Mutating a minibinder against a bacterial DUF1488 family protein

The starting design, a 90-residue minibinder with three helices, could not be placed with confidence anywhere on its target, a bacterial DUF1488 family protein. All structures and outcomes here came from computation, not experiment.

Target sequence: MRSRLTREEHTVRFSHLWSAIATRHSDTIDCKFLVNGRGVVVALAHPAFGEFRERAGRPLTDQETAALAAAYLREYLESDREISGATLAVGREEVLRLAGSLGFLR

Starting sequence: SEAEFRRQKRELREIHSELEREAKRLQRIAKRKGKKESQRILAYLEKRIREYRELKRNLGKYPANAFLIEFLFNQGEWAFEFLALVEAAL

In silico complex, binder last:
């Protein structure tokens, strides 16, 4: 993935995902990436997954979940916003917007 | 182009078929060894096999989105690397 403003190329690699309830006391699905070798977690609001299931008639797959998180991370890096912490929180509406943008809700 | 995206989707299906076969091969090796540590590897491989199958089932329904296609190719490449590490650990 590449920053649009700095033209820096970021090496982004998906690592794994998990539910964060037990680890962070957060109702999220966390997706860990390595950005230039440093860990960054994209935390997807868990309520979005229930709403997706209602709208699409199926659950999101792990691959789709990882793709959603990666799409958010790309937008974040392209905006040249500073990664001020290890975790980027993504709300329910934004997760569903990304699902629509990637074509999962059609 | 539409034709180009169709070729890319066919290639992705082939890649994930290869990944499924490799993961199943490693699963059989891990089962034969029967070690306690191999149980974590078996669980991991079972999850990966399920993911590869699901991706193939859904691939035809995905839109021709360049970001999604590139992401899936990258994930496939990294998955082969990781399966090689799993084999070395068996």
């Amino acid at each position: 993935m590449r920053s649009r403003l700095t033209r820096e190329e970021h090496t982004v690699r998906f690592s794994h995902l998990w539910s964060a309830i037990a680890t962070r006391h957060s109702d999220t699905i966390d997706c860990k990436f390595l950005v230039n070798g440093r860990g960054v977690v994209v935390a997807l609001a868990h309520p979005a997954f229930g709403e997706f299931r209602e709208r699409a008639g199926r659950p999101l797959t792990d691959q789709e979940t990882a793709a959603l998180a990666a799409a958010y991370l790309r937008e974040y890096l392209e905006s040249d916003r500073e990664i001020s912490g290890a975790t980027l929180a993504v709300g329910r509406e934004e997760v569903l917007r990304l699902a629509g943008s990637l074509g999962f809700l059609r | 182009s539409e034709a180009e995206f169709r070729r890319q989707k066919r290639e992705l299906r082939e890649i994930h078929s290869e990944l499924e076969r490799e993961a199943k091969r490693l699963q059989r090796i891990a089962k034969r060894k029967g070690k306690k540590e191999s149980q974590r590897i078996l669980a991991y491989l079972e999850k990966r096999i399920r993911e590869y199958r699901e991706l193939k089932r859904n691939l035809g329904k995905y839109p021709a989105n360049a970001f999604l296609i590139e992401f899936l190719f990258n994930q496939g490449e990294w998955a082969f690397e990781f399966l090689a590490l799993v084999e070395a650990a068996l």

Each design added two mutations to the reference, the best binder so far. Mutated residues always belong to the binder, and the residues they touch to the target.

The first design combined Pro63Val in a loop with Leu68Ser in helix 3, neither site having known contacts. After these mutations, predicted affinity was lower than at the start. The pose stayed uncertain, so contacts could not explain why.

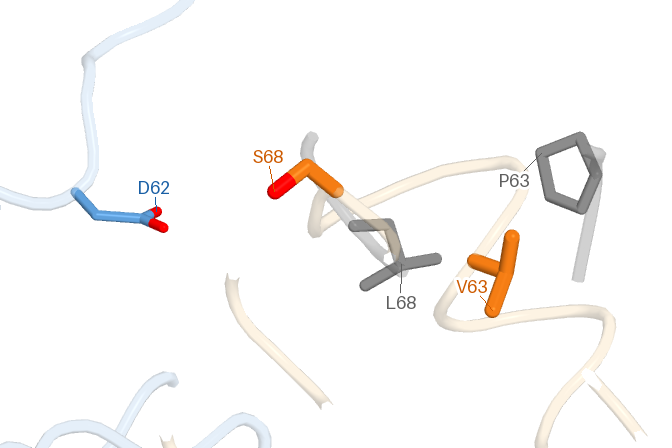
Leu68Ser and Pro63Val near target Asp62, with the old binder laid onto the new pose (old side chains gray, new orange, target blue). Dashes in these pictures mark polar contacts in a single prediction; the text follows the consensus of the predictions, so the two can differ.

Glu54Arg in helix 2 and Leu68Lys added positive charge to the starting design. This variant reduced predicted binding. It too lacked a reliable pose to interpret.

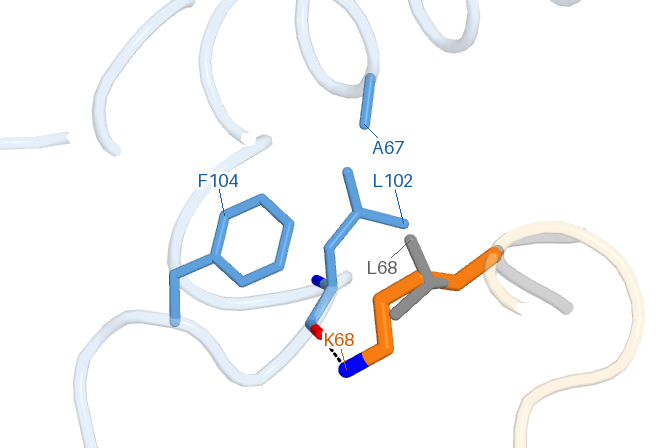
Leu68Lys near target Ala67, Leu102 and Phe104.

Tyr62Phe removed a hydroxyl in the loop, while Phe71Asp replaced a helix 3 ring with an acid. Computed binding strength shrank. Again there were no trustworthy contacts, and the start remained the reference.

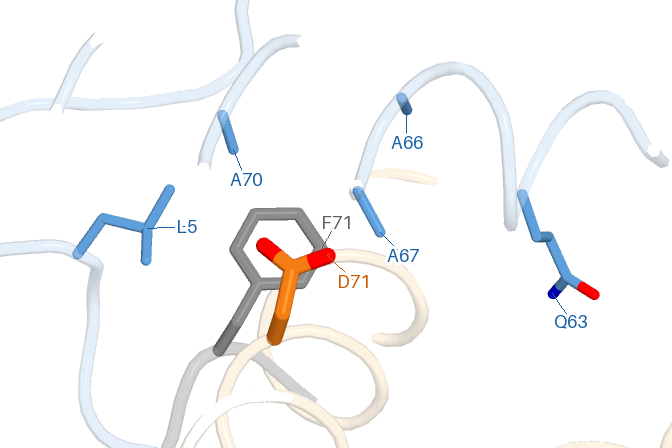
Phe71Asp near target Gln63, Ala66, Ala67 and Ala70.

Ile29Glu put an acid on helix 1, and Tyr62Leu made the loop residue smaller and aliphatic. Afterward, predicted affinity was higher. A defined pose emerged, although neither new residue steadily touched the target, suggesting an indirect effect, perhaps on loop shape. This design became the reference, and both mutations were carried forward.

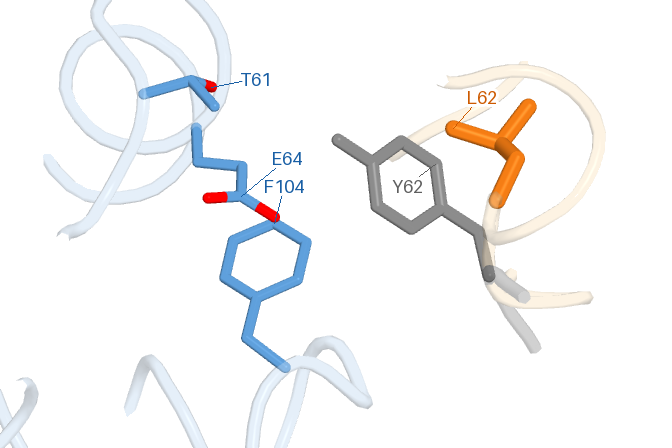
Tyr62Leu near target Thr61, Glu64 and Phe104.

Arg57Asn changed a helix 2 residue with no steady partner, and Asn65Arg a helix 3 residue that hydrogen-bonded to the Ser101 backbone and rested against Leu102. The pair greatly reduced predicted binding. The pose became uncertain, possibly because arginine was too long to preserve that hydrogen bond.

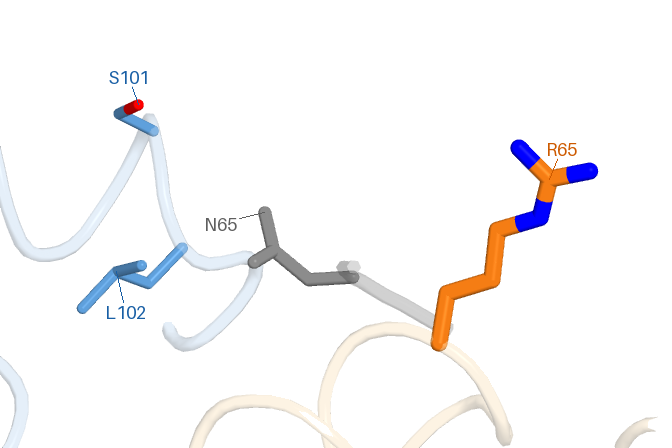
Asn65Arg near target Ser101 and Leu102, overlaid on the reference pose.

Leu68Lys and Gln75Phe altered helix 3, where Leu68 lay against Phe104 and Gln75 against Phe14. Modelled binding strength shrank sharply. No dependable pose remained, and a charged lysine was plausibly a poor partner for the Phe104 ring.

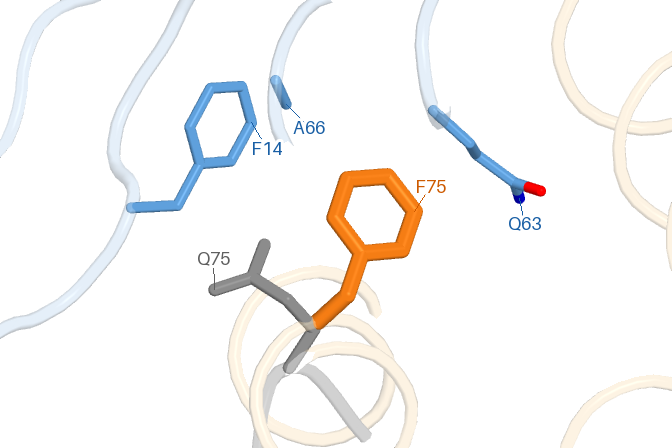
Gln75Phe near target Phe14, Gln63 and Ala66.

Arg57Asn was next paired with Asn74Gly in helix 3, both at sites without steady contacts. Predicted affinity was much lower, and the placement unclear. No direct contact explained this, though glycine tends to destabilize helices.

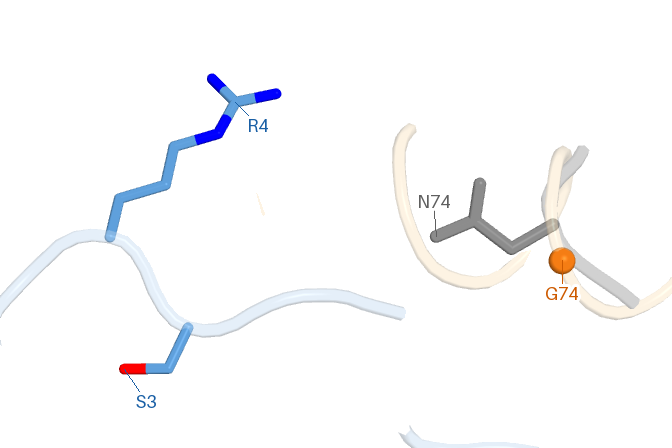
Asn74Gly near target Ser3 and Arg4.

Gln75Leu removed the amide beside Phe14, and Glu81Asp shortened a helix 3 acid that formed a salt bridge with Arg13. Together they severely weakened computed binding and left no clear pose. Aspartate kept the charge but may have lacked the reach, or position 75 may have needed a polar tip.

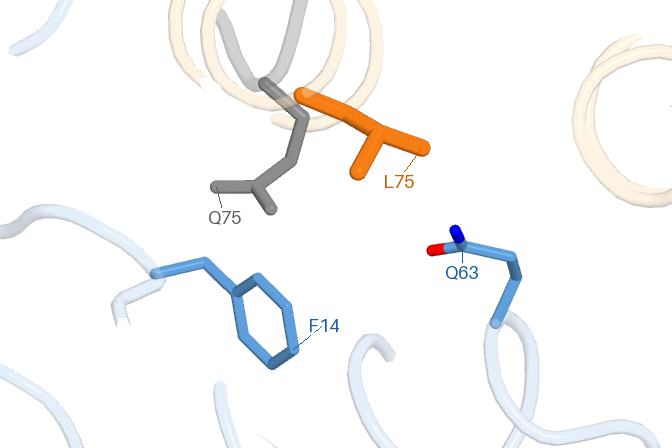
Gln75Leu near target Phe14 and Gln63.

Lys47Trp replaced a helix 2 residue hydrogen-bonded to the Leu17 backbone, while Leu68Trp enlarged the partner of Phe104. Expected binding strength fell steeply. The binder could no longer be placed, perhaps because either bulky ring crowded the interface.

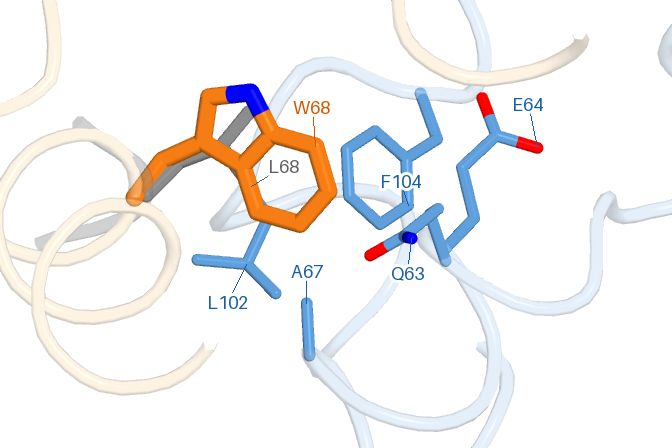
Leu68Trp near target Ala67, Leu102 and Phe104.

Pro63Ile came with Phe67Asn. The proline had touched Gly103 and Phe104, and the helix 3 phenylalanine had covered Ala70, Ala71 and Arg74. After these mutations, predicted affinity was far lower and the pose unresolved. Alanines leave a shallow nonpolar surface, which a small amide would probably cover poorly.

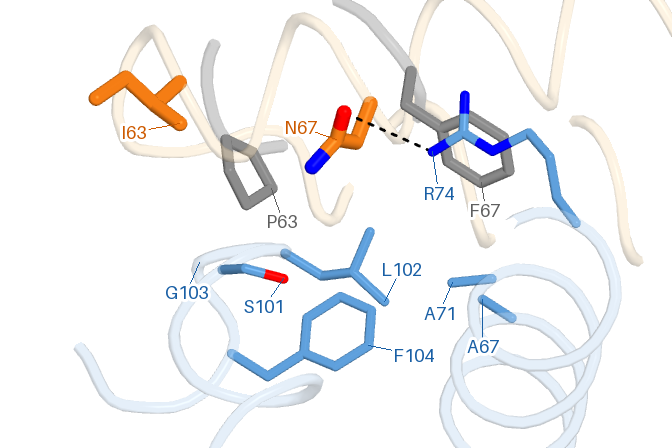
Phe67Asn and Pro63Ile near target Ala71, Arg74, Gly103 and Phe104.

Asn65Arg and Phe67Trp enlarged the residues facing Ser101 and that alanine patch, respectively. This variant cut modelled binding heavily. With no credible pose, crowding was only a guess, though both designs containing Arg65 had now fared alike.

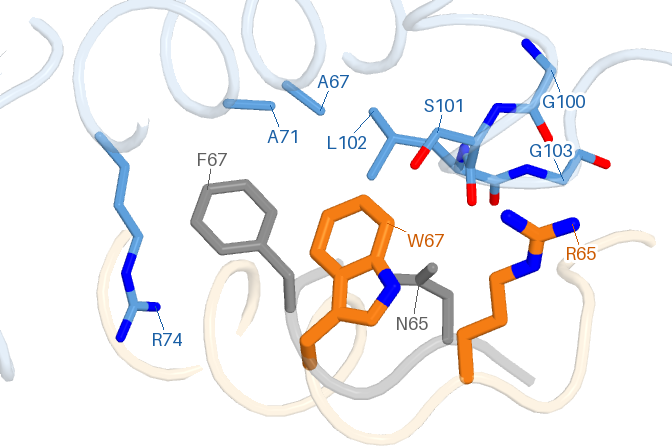
Phe67Trp and Asn65Arg near target Ala71, Arg74, Ser101 and Leu102, overlaid on the reference pose.

Leu55Thr shortened a helix 2 residue touching Gln63, and Glu81Phe removed the acid paired with Arg13. Predicted binding strength shrank greatly, and the pose lost definition. Phenylalanine cannot form a salt bridge and threonine suits helices less than leucine, so either could have contributed.

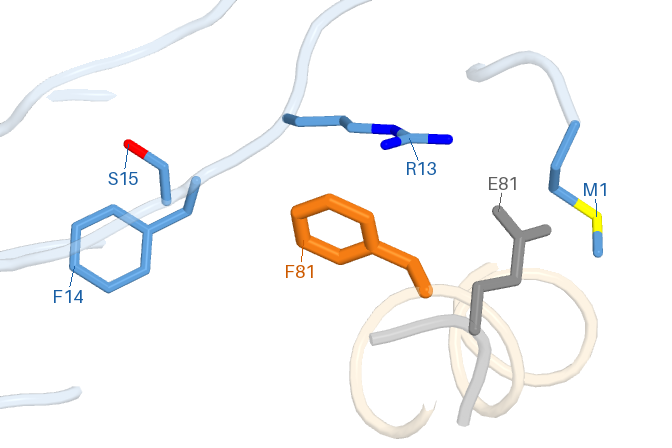
Glu81Phe near target Arg13, Phe14 and Ser15, overlaid on the reference pose.

Glu54Asp and Leu68Met were conservative changes to the residues touching Thr61 and Phe104, respectively. Computed affinity was much lower, with no settled pose. Since charge and nonpolar character were preserved, side-chain length or shape probably mattered at one or both sites.

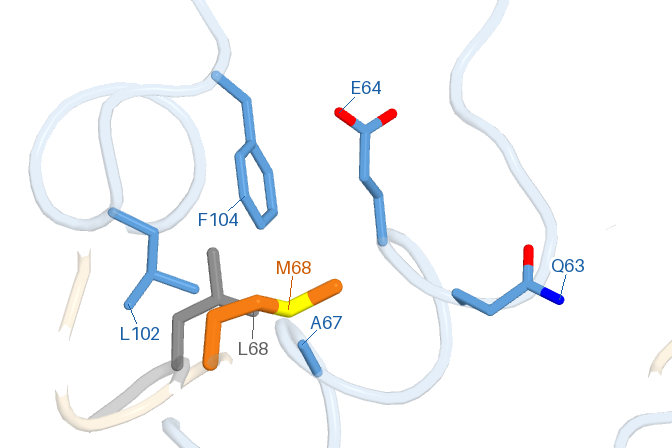
Leu68Met near target Ala67, Leu102 and Phe104.

Asn65Asp turned the amide bonded to Ser101 into an acid, and Glu81Asn did the reverse opposite Arg13. These mutations sharply reduced predicted binding. The placement became doubtful, perhaps because aspartate cannot donate a hydrogen bond and asparagine offers arginine no countercharge.

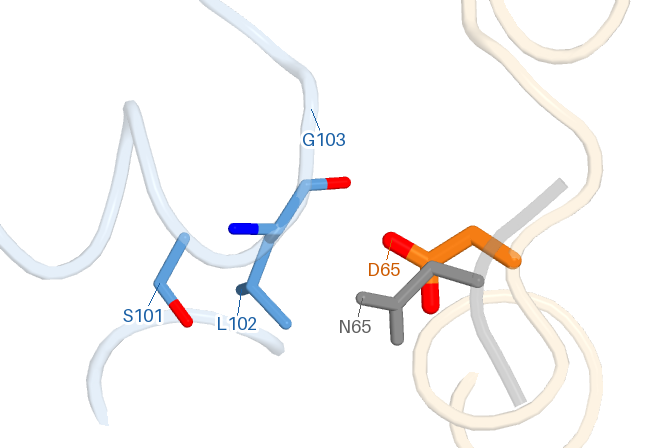
Asn65Asp near target Ser101, Leu102 and Gly103, overlaid on the reference pose.

Glu54Gln and Glu81Trp removed the acids beside Thr61 and Arg13. Expected binding strength dropped a long way, and no firm pose was found. Every replacement of Glu81 had accompanied a large loss, consistent with a useful salt bridge, but none was tested alone.

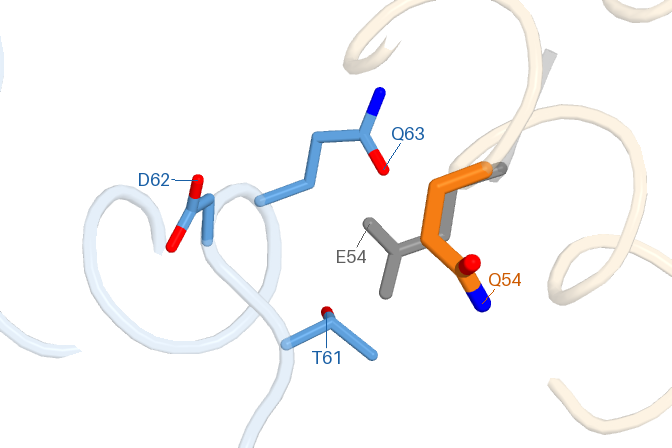
Glu54Gln near target Thr61, Asp62 and Gln63, overlaid on the reference pose.

Glu29Ile restored the original helix 1 residue, and Arg48Gln removed a charge from helix 2. Neither site had a steady partner. Predicted affinity was about the same, and the reference was kept. A salt bridge from binder Glu70 to target Arg74 disappeared, so it seemed dispensable. The result also suggested that Leu62, more than Glu29, lay behind the earlier gain.

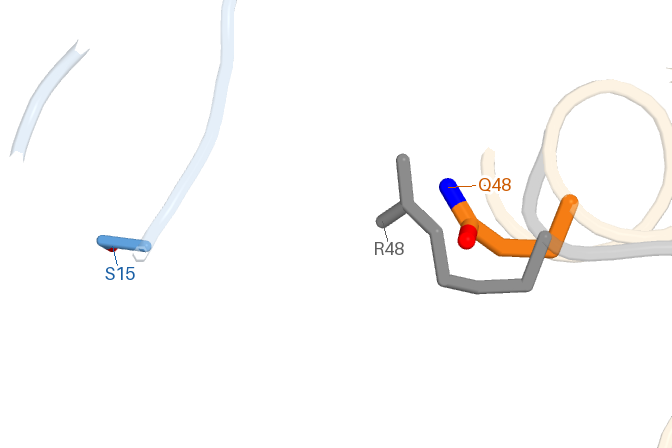
Arg48Gln near target Ser15.

Leu68Gln made the partner of Phe104 polar, while Glu77Trp replaced a helix 3 acid that had no lasting contact. The variant greatly weakened modelled binding and could not be positioned reliably. As with the other substitutes at 68, losing leucine's branched, nonpolar shape was a plausible cause.

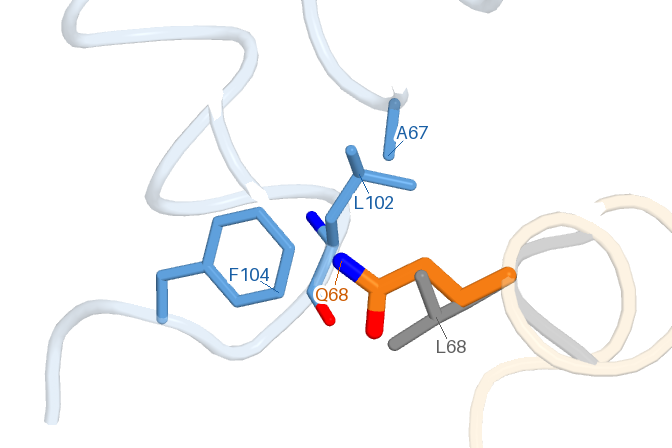
Leu68Gln near target Ala67, Leu102 and Phe104, overlaid on the reference pose.

Phe71Leu removed a ring lying across Ala66, Ala67 and Ala70, and Asn74Ser changed a residue without steady contacts. Computed binding strength shrank severely, leaving the pose uncertain. Leucine may have covered the alanines less fully than a flat ring, although position 74 could also have mattered.

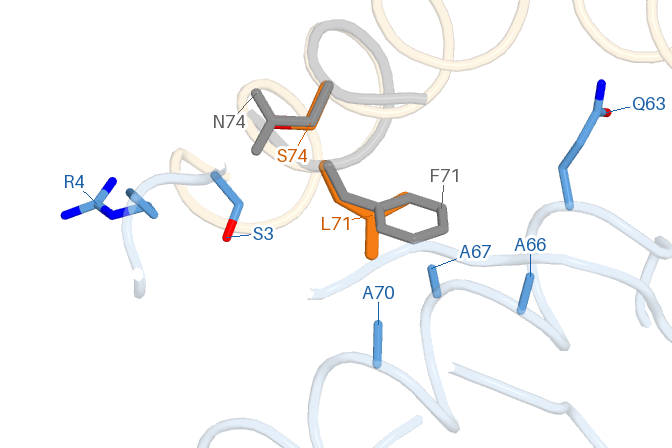
Phe71Leu and Asn74Ser near target Ser3, Arg4, Ala66, Ala67 and Ala70, overlaid on the reference pose.

Phe82Glu and Ala84Arg put charges at two nonpolar helix 3 positions, neither in steady contact with the target. After these mutations, predicted affinity was far higher, and this design became the reference. The new residues made no steady contacts either, but the pose shifted. On the binder, Tyr44 gained a hydrogen bond and Lys47 a salt bridge to target Asp62, while Arg48 settled against target Phe14. Binder Glu51 no longer sat close to the like charge of Asp62, and binder Leu55 and Pro63 left Gln63 and Phe104, respectively. Better charge pairing around Asp62 probably helped, though neither mutation could be credited alone.

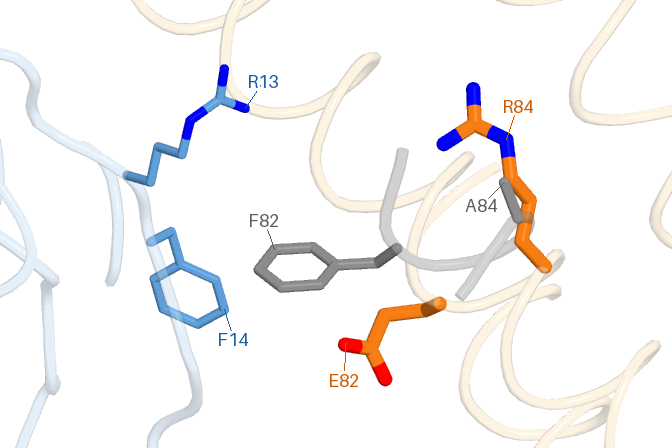
Phe82Glu and Ala84Arg near target Arg13 and Phe14.

That design was the best overall. It carried Ile29Glu, Tyr62Leu, Phe82Glu and Ala84Arg, had a confidently modelled interface, and was predicted to bind far better than the start.

Final sequence: SEAEFRRQKRELREIHSELEREAKRLQREAKRKGKKESQRILAYLEKRIREYRELKRNLGKLPANAFLIEFLFNQGEWAFEELRLVEAAL

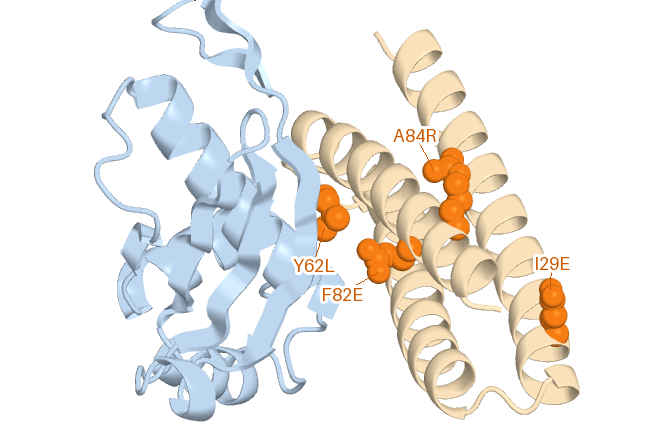
The final complex, with the target pale blue, the binder pale orange and side chains that differ from the start as orange spheres.

Against this target, the predictions favored a closely fitted nonpolar patch. Binder Phe67 and Phe71 laid flat rings over target Ala66, Ala67, Ala70 and Ala71, while binder leucines at 55, 62 and 68 met the target stretch from Leu102 to Phe104. Target Phe14 was packed by binder Arg48, Gln75 and Trp78, the last also hydrogen-bonding to the Ser15 backbone.

Around this, they favored complementary polar groups on the binder: Tyr44 and a positive Lys47 for target Asp62, Gln75 and Arg48 as hydrogen-bond partners for Gln63, Glu51 for the backbone of those two target residues, and a glutamate for Arg13, first Glu81 and finally Glu77.

They disfavored designs that resized or added polarity at binder positions 67, 68 and 71, or replaced Glu54, Asn65, Gln75 or Glu81, even conservatively, although each such change had a companion. Both predicted gains came from mutations that made no steady contact when introduced, which argues for preserving the contact face and varying the positions around it.